# Editing an antibody Fv against an archaeal DUF4258 protein

The target is a DUF4258 domain-containing protein from Archaea.

Target sequence: MKITFTFHAEERLKKRKLLKEEVIEAIEHPDKTIKKHGSYYYQKNLGRGIIEVVCEKTEKSLNVITIYWL

Starting Fv, numbered sequentially along each chain: VH: EVQLVQSGAEVKKPGASVKVSCKASGYTFTDYIIHWVRQAPGQGLEWIGGINPDDGKTYYRRKFQGRVTMTADTSTSTVYMELSSLRSEDTAVYYCARFRDDDDDSGGGLAYWGQGTLVTVSS VL: DVQVTQSPSSLSASVGDRVTITCRSSQSLLNPLGYNGLSWYLHKPGKAPQLLIYDASTRASGVPDRFSGSGSGTDFTLTISSLQPEDFATYYCLQIKHNNMTFGQGTKVEIK

Predicted structure:
């Protein structure tokens, strides 16, 4: 499954002090996964905080819409 | 204040290349993607692509894939768009643009625009 | 690819008229957070485009109240409630989806 980032998510990575590798880790090895109406919310404790990654699944990819610190 | 200042007008022959610059100021250059949009005479606005200056990742509309190259120079806070194999239909005003400041995850609107660069392709 | 169709292509109107422009997308522009990747622009010759509306219905800073946006998903409308002399221009919608952006074909609003 290919992971892609929206323009919005790309701009948020640096502003929120996150690496793509950390976001990919949260998607691939989440502590918690929530599914809502075709959307996926992955939560992961990175050690320095907990993030939530908001994704939309398509046939070819999982598209990261945004990322939050919790 | 956010400003995007573009290089001056260019006249080129078919088959040549053109490189337009966009110098950014008033914000952290690497925080925002710079997009390029053009308008040919009598035509609508057309998105060409964009570049993330933080990591150099580019996004090109399929129509321009293979003819467009975008680069960023963080030391001068400048983005470049190069269009090769020019044709008469590439005559247009070329704009660089940036999304609005957006802390609420509501998505983009292109709020900041350069002044435009006229590129004329004629034999 | 997402296709975007804007209508009408042009219209003639008088100062004070109500003007309505539509934009239709071949795919839903609504994201999981409830926001639409659809914005509206005003463009005059010799000037850069000006952002009017983002997220389908939110006016950008400094944009007069006579401009309003509505719609969600695939069908969107820009309304100018009472056309002013400075509003004669070409209007564009812009969709953002899948790391791609597409402008509508434009609507030229001309003086009658």
């Amino acid at each position: 499954m290919k992971i892609t980032f929206t323009f919005h998510a790309e701009e948020r990575l640096k502003k929120r002090k996150l690496l793509k590798e950390e976001v990919i880790e949260a998607i691939e090895h989440p502590d918690k996964t929530i599914k809502k109406h075709g959307s996926y919310y992955y939560q992961k404790n990175l050690g320095r905080g907990i993030i939530e990654v908001v994704c939309e699944k398509t046939e070819k990819s999982l598209n990261v819409i945004t990322i939050y610190w919790l | 204040e956010v400003q995007l200042v573009q290089s001056g007008a260019e006249v080129k022959k078919p088959g040549a290349s053109v490189k337009v610059s966009c110098k950014a100021s008033g914000y952290t250059f690497t925080d925002y993607i710079i997009h390029w949009v053009r308008q040919a005479p009598g035509q609508g606005l057309e998105w060409i692509g964009g570049i993330n200056p933080d990591d150099g990742k580019t996004y090109y509309r399929r129509k321009f894939q293979g003819r467009v190259t975008m680069t960023a120079d963080t030391s001068t806070s400048t983005v470049y768009m190069e269009l090769s194999s020019l044709r008469s239909e590439d005559t247009a005003v070329y704009y660089c643009a940036r999304f609005r400041d957006d802390d609420d995850d509501s998505g983009g609107g292109l709020a900041y625009w350069g002044q435009g660069t006229l590129v004329t392709v004629s034999s | 690819d997402v296709q975007v169709t804007q209508s009408p292509s042009s219209l003639s109107a008088s100062v004070g008229d109500r003007v309505t422009i539509t934009c239709r997308s071949s795919q839903s522009l609504l994201n999981p957070l409830g926001y639409n990747g659809l914005s509206w622009y005003l463009h005059k010759p010799g000037k850069a485009p000006q952002l009017l509306i983002y997220d389908a219905s939110t006016r950008a800073s400094g944009v007069p109240d006579r401009f309003s946006g509505s719609g969600s998903g695939t069908d969107f409308t820009l309304t100018i409630s009472s056309l002013q002399p400075e509003d004669f221009a070409t209007y564009y919608c812009l969709q953002i989806k899948h790391n791609n952006m597409t402008f509508g074909q434009g609507t030229k609003v001309e003086i009658k």

All structures and binding outcomes here are predictions from a modelled interface, not measurements.

## Round 1

Heavy Asp102Ser, heavy Gly108Asn and light His98Ser are together predicted to be favorable for binding. In CDR-H3, heavy Ser102 trades a salt bridge with target Arg12 for a hydrogen bond, and its backbone now bonds to target Lys15 as well as Arg12. The neighboring heavy Asp103 gains a backbone hydrogen bond to target Arg16. The other new residues only graze the target, though no edit is tested alone here. All three carry forward as the current lead.

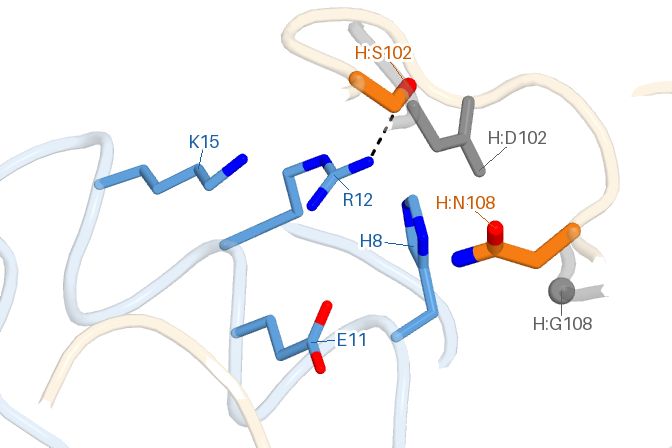
Heavy Asp102Ser and Gly108Asn, with old side chains in gray, new ones in orange, and target His8, Glu11, Arg12 and Lys15 in blue. Throughout, dashed lines are the polar contacts of just the one model drawn; the discussion ignores those that don't recur across predictions.

## Round 2

Against the target, heavy Asp31Gln, heavy His35Val and light Asn31Leu make for a far worse predicted binder than the current lead. Before the edits, heavy His35 rests against target Phe7, light Asn31 meets target Ile65, and heavy Asp31 makes only glancing contacts. The variant cannot be placed reliably on the target, so there are no new contacts to explain the loss.

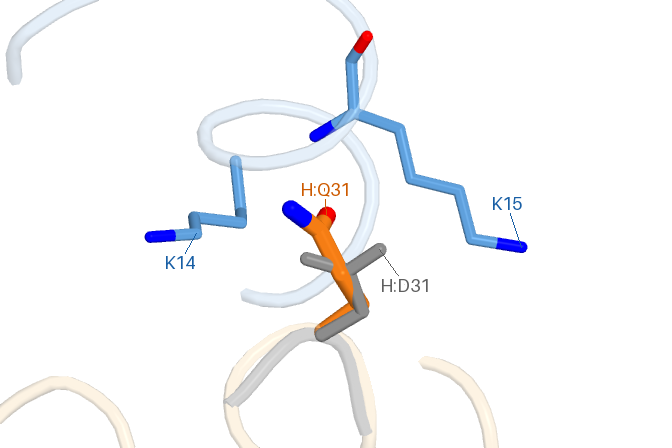
Heavy Asp31Gln, overlaid on the earlier design's pose, near target Lys14 and Lys15.

## Round 3

The effect of light Pro32Asn on modelled target engagement is a large reduction. This CDR-L1 proline lies against target Ser39, Val54, Glu56 and Ile65, all on strands. Asparagine replaces that packing with a hydrogen bond to the backbone of target Gly38. Although light Leu33 picks up target Val54 and Ile65, the compact, nonpolar ring appears to suit this surface much better than an amide does.

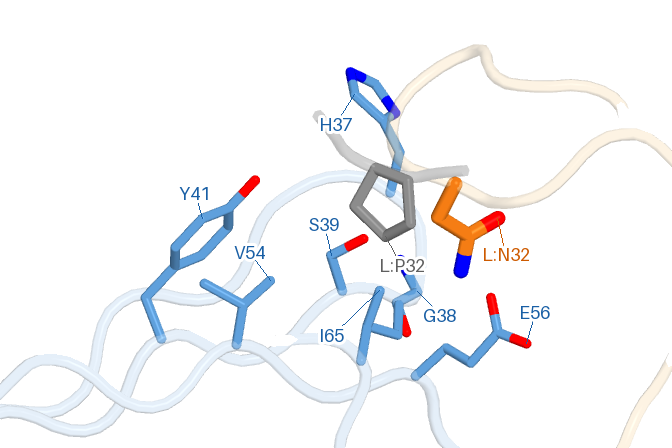
Light Pro32Asn among target Gly38, Ser39, Val54, Glu56 and Ile65.

## Round 4

Under heavy Tyr59His, heavy Asp105Ile and light Asn31Tyr, predicted affinity moves sharply downward. In the current lead, heavy Asp105 forms a salt bridge with target Arg16 and hydrogen bonds to target His8 and Thr66, polar chemistry that an isoleucine side chain lacks. Heavy Tyr59 engages target Phe7 and Glu10, and light Asn31 meets target Ile65. No trustworthy binding arrangement emerges for the variant, and the cause remains unresolved.

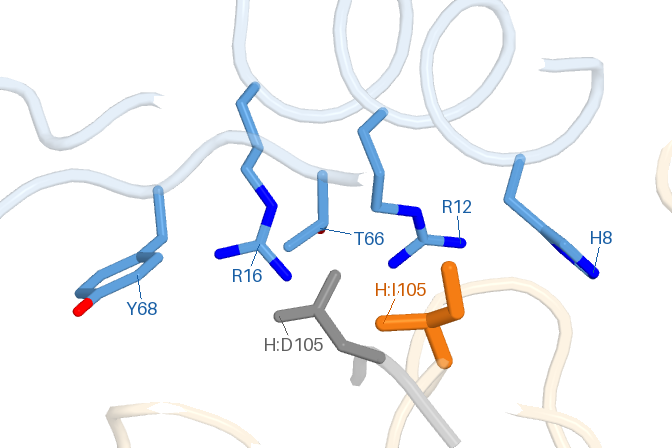
Heavy Asp105Ile with target His8, Arg12, Arg16, Thr66 and Tyr68.

## Round 5

Heavy His35Met, heavy Ser106Tyr and light Pro32Leu are computed to be strongly unfavorable. Heavy Met35 keeps the contact with target Phe7, and heavy Tyr106 settles against target His8. Light Leu32, however, misses target Val54 and Ile65. Elsewhere, heavy Trp47 leaves target Phe7 and heavy Ser102 loses its bonds to target Arg12. These losses plausibly outweigh the added aromatic packing.

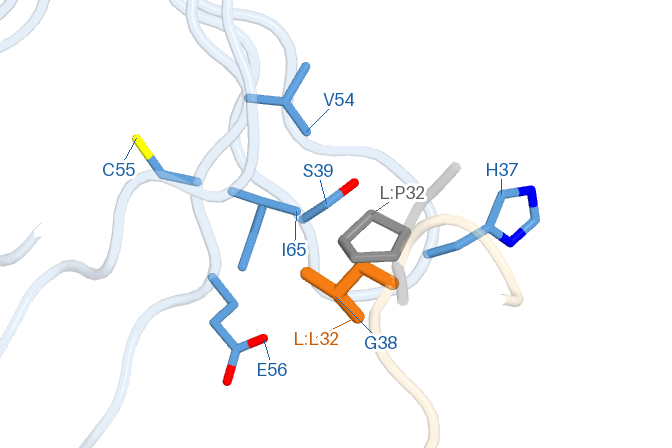
Light Pro32Leu beside target Ser39, Val54, Glu56 and Ile65.

## Round 6

Heavy Asn52Tyr and light Pro32Ser make for a worse binder in the model. In CDR-H2, heavy Tyr52 leans on target Glu10 and bonds to its backbone, where asparagine only brushes it. Light Ser32 hydrogen-bonds to target Ser39 and Glu56 but gives up target Val54 and Ile65. The new polar bonds may not repay the lost hydrophobic contact, although the edits cannot be judged separately.

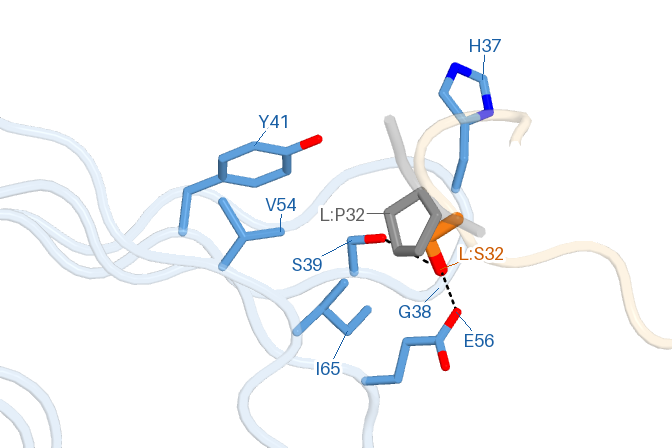
Light Pro32Ser with target Ser39, Val54, Glu56 and Ile65.

## Round 7

With heavy Phe99Tyr and light Lys97Tyr, predicted target engagement improves relative to the current lead. Heavy Tyr99 preserves the aromatic contact with target Phe7. In CDR-L3, light Tyr97 hydrogen-bonds to target Glu56, whereas the lysine has no lasting partner. Heavy Asp31 also gains a salt bridge with target Lys14. Either tyrosine could account for the gain, and both carry forward.

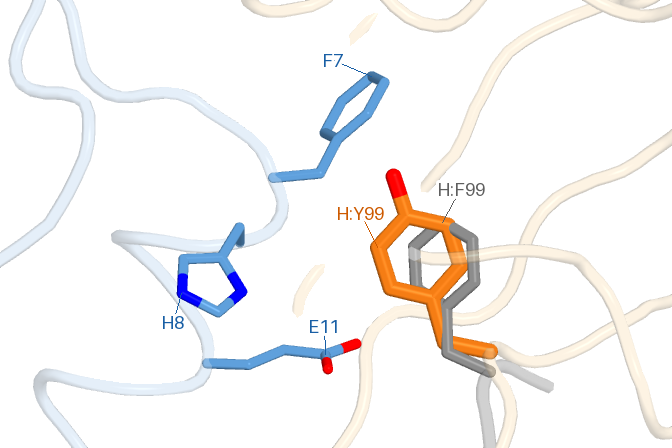
Heavy Phe99Tyr beside target Phe7, His8 and Glu11.

## Round 8

Under light Ile96Gly, the expected affinity moves upward. The isoleucine only skims target Phe7, and glycine makes no persistent contact, so the benefit is probably indirect. Light Tyr97 now lies against target Glu56 in place of light Pro32, and heavy Asp105 regains packing with target His8. Removing a branched side chain may let CDR-L3 settle more comfortably. The glycine joins the current lead.

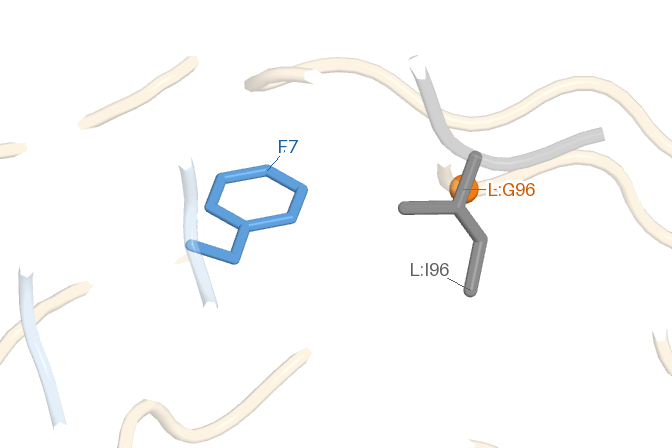
Light Ile96Gly near target Phe7.

## Round 9

Heavy Ser102Asp, a return to the starting residue, is predicted to be highly unfavorable. Aspartate restores the salt bridge with target Arg12 but loses serine's hydrogen bonds, including the backbone bonds to target Arg12 and Lys15. Heavy Asp103 also loses its salt bridge with target Lys15. This isolates one edit from round 1 and suggests that the loop's fit against the helix matters more than extra negative charge.

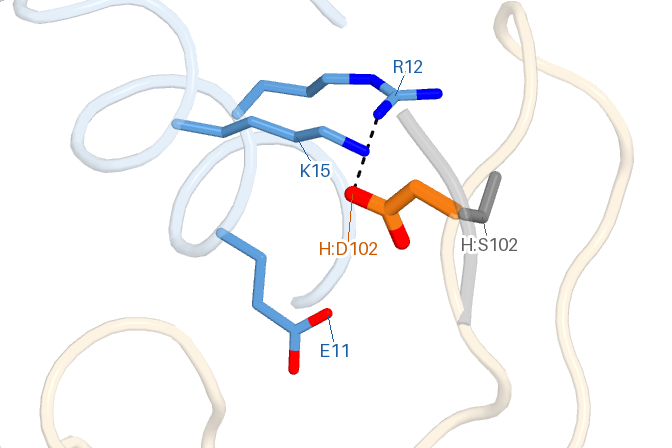
Heavy Ser102Asp with target Glu11, Arg12 and Lys15.

## Round 10

Against the target, light Tyr97Asn makes for a worse predicted binder. Tyrosine both lies against target Glu56 and hydrogen-bonds to it, while asparagine merely grazes target Thr6 and Asn63. The amide can also donate a hydrogen bond, but it is probably too short to reach the glutamate. The current lead keeps its tyrosine.

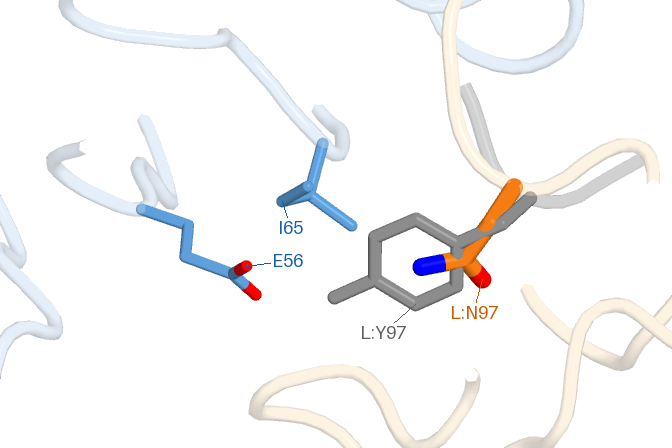
Light Tyr97Asn near target Glu56 and Ile65.

## Round 11

With light Pro32His, computed target engagement falls far below that of the current lead. Histidine contacts target Ser39 and Glu56 but abandons target Val54 and Ile65. Asparagine, leucine and serine lose the same hydrophobic pair at this position. Since even the nonpolar leucine does so, proline's shape or its restraint on the backbone is likely to matter.

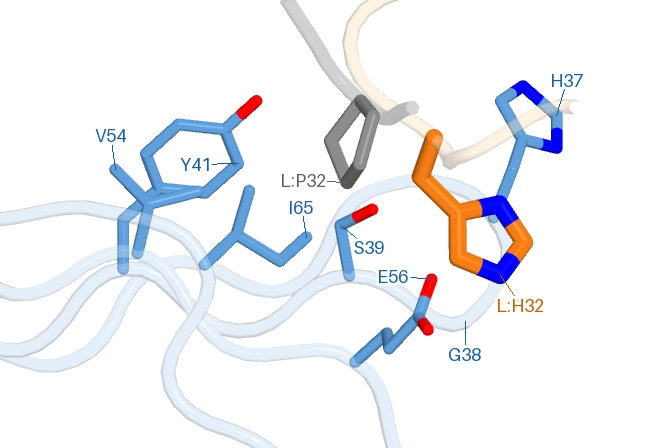
Light Pro32His among target Ser39, Val54, Glu56 and Ile65.

## Round 12

Under heavy Ser102Glu, Asp103Gln and Ser106Gln, modelled affinity drops steeply. Heavy Glu102 retains only the backbone bond to target Arg12, and the neutral heavy Gln103 cannot keep the salt bridge with target Lys15. Heavy Gln106 adds packing and a hydrogen bond at target His8. That gain apparently fails to offset the loosened hold of CDR-H3 on target Lys15, though each edit's share is unknown.

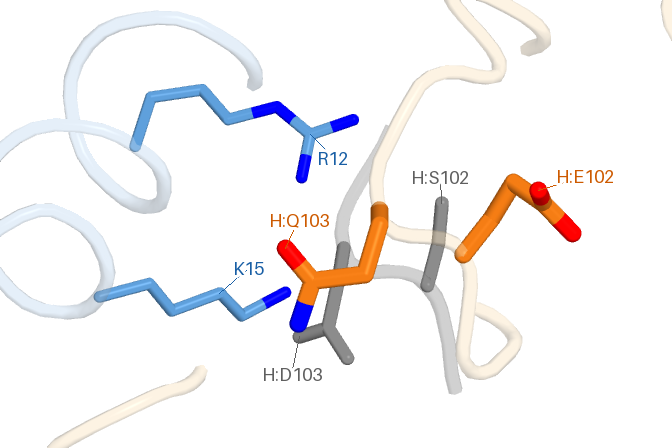
Heavy Ser102Glu and Asp103Gln beside target Arg12 and Lys15.

## Round 13

Heavy Thr30Trp, Asn52Tyr and Asp104His are together very unfavorable in the prediction. Heavy Trp30 replaces a hydrogen bond to target Lys14 with packing. Heavy Tyr52 loses the hydrogen bond that asparagine makes to target Glu10 in the current lead, while heavy His104 preserves the backbone bond to target Arg12. Heavy Tyr32 and Ile33 also shed contacts, so the bulkier residues may disturb the seating of CDR-H1.

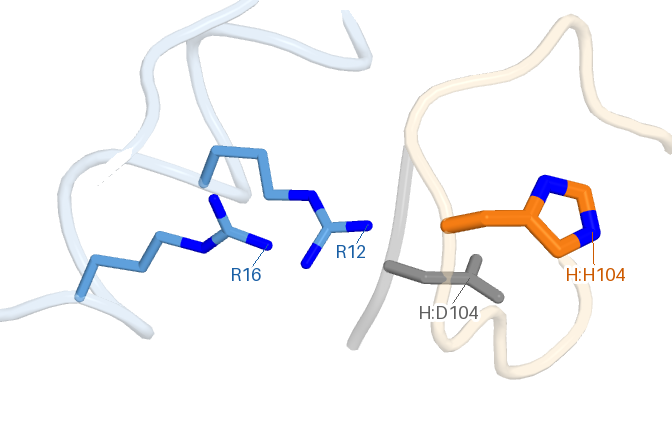
Heavy Asp104His with target Arg12 and Arg16.

## Round 14

Heavy Tyr32Leu and Tyr99Leu make for a binder expected to be much worse. Heavy Leu32 still meets target Glu11 but loses tyrosine's packing and hydrogen bond with target Lys15. Heavy Leu99 scarcely reaches target Phe7 and Glu11, both of which the aromatic ring covers. Hydrophobicity without tyrosine's reach seems insufficient at one or both sites.

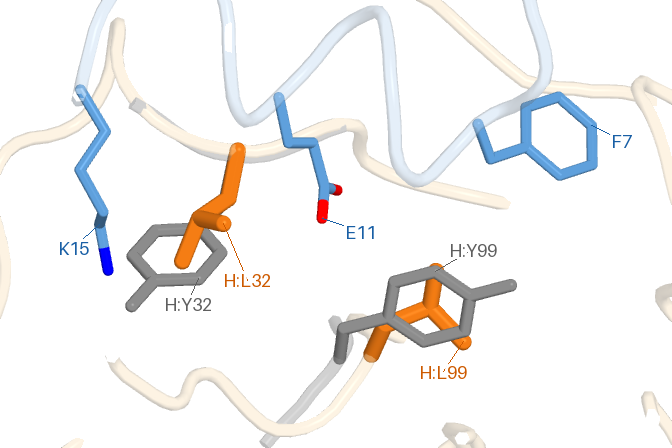
Heavy Tyr32Leu and Tyr99Leu near target Phe7, Glu11 and Lys15.

## Round 15

With heavy Tyr32His and Asp103Glu, predicted target engagement is comparable to that of the current lead. Heavy His32 stays against target Glu11 and adds a hydrogen bond to it, and heavy Glu103 keeps the backbone bond to target Arg16. Both positions let go of target Lys15. New bonds, including one from heavy Asn108 to target His8, may balance that loss. Neither edit carries forward.

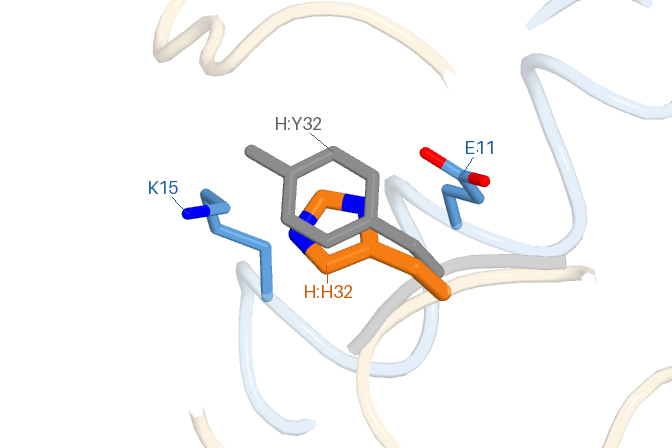
Heavy Tyr32His beside target Glu11 and Lys15.

## The best design and what the target wants

The best design is the lead from round 8, which is predicted to bind far better than the start and has a confidently modelled interface. It carries heavy Phe99Tyr, Asp102Ser and Gly108Asn, with light Ile96Gly, Lys97Tyr and His98Ser.

Final sequences: VH: EVQLVQSGAEVKKPGASVKVSCKASGYTFTDYIIHWVRQAPGQGLEWIGGINPDDGKTYYRRKFQGRVTMTADTSTSTVYMELSSLRSEDTAVYYCARYRDSDDDSGNGLAYWGQGTLVTVSS VL: DVQVTQSPSSLSASVGDRVTITCRSSQSLLNPLGYNGLSWYLHKPGKAPQLLIYDASTRASGVPDRFSGSGSGTDFTLTISSLQPEDFATYYCLQGYSNNMTFGQGTKVEIK

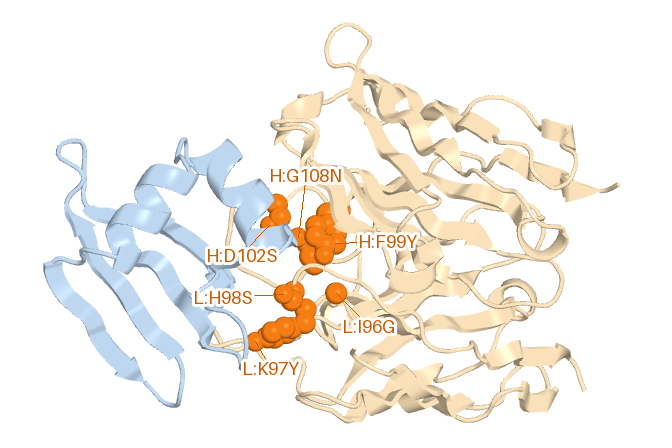
The whole final complex, with the target in pale blue, the binder in pale orange and side chains that differ from the start as orange spheres.

The predictions favor a binder that surrounds target Phe7 with largely aromatic and nonpolar side chains, here heavy Ile33, His35, Trp47, Tyr59 and Tyr99 and light Met101. Along the rest of that helix, they favor well-placed polar groups. A small, neutral serine at heavy 102 bonds to target Arg12 and Lys15, while heavy Asp31, Asp103 and Asp105 pair with target Lys14, Lys15 and Arg16, respectively. On the target's strands, the preferred residues are light Pro32 against target Val54 and Ile65, and light Tyr97 reaching target Glu56, with glycine beside it at light 96.

The clearest changes to avoid in these models are replacing light Pro32, shortening light Tyr97 to asparagine and restoring aspartate at heavy 102. Combined edits also argue, less directly, against leucine at heavy 32 and 99, bulky rings at heavy 30 and 52, and a nonpolar residue at heavy 105. A new hydrogen bond or salt bridge is often a poor predicted trade when it displaces existing packing or backbone bonds.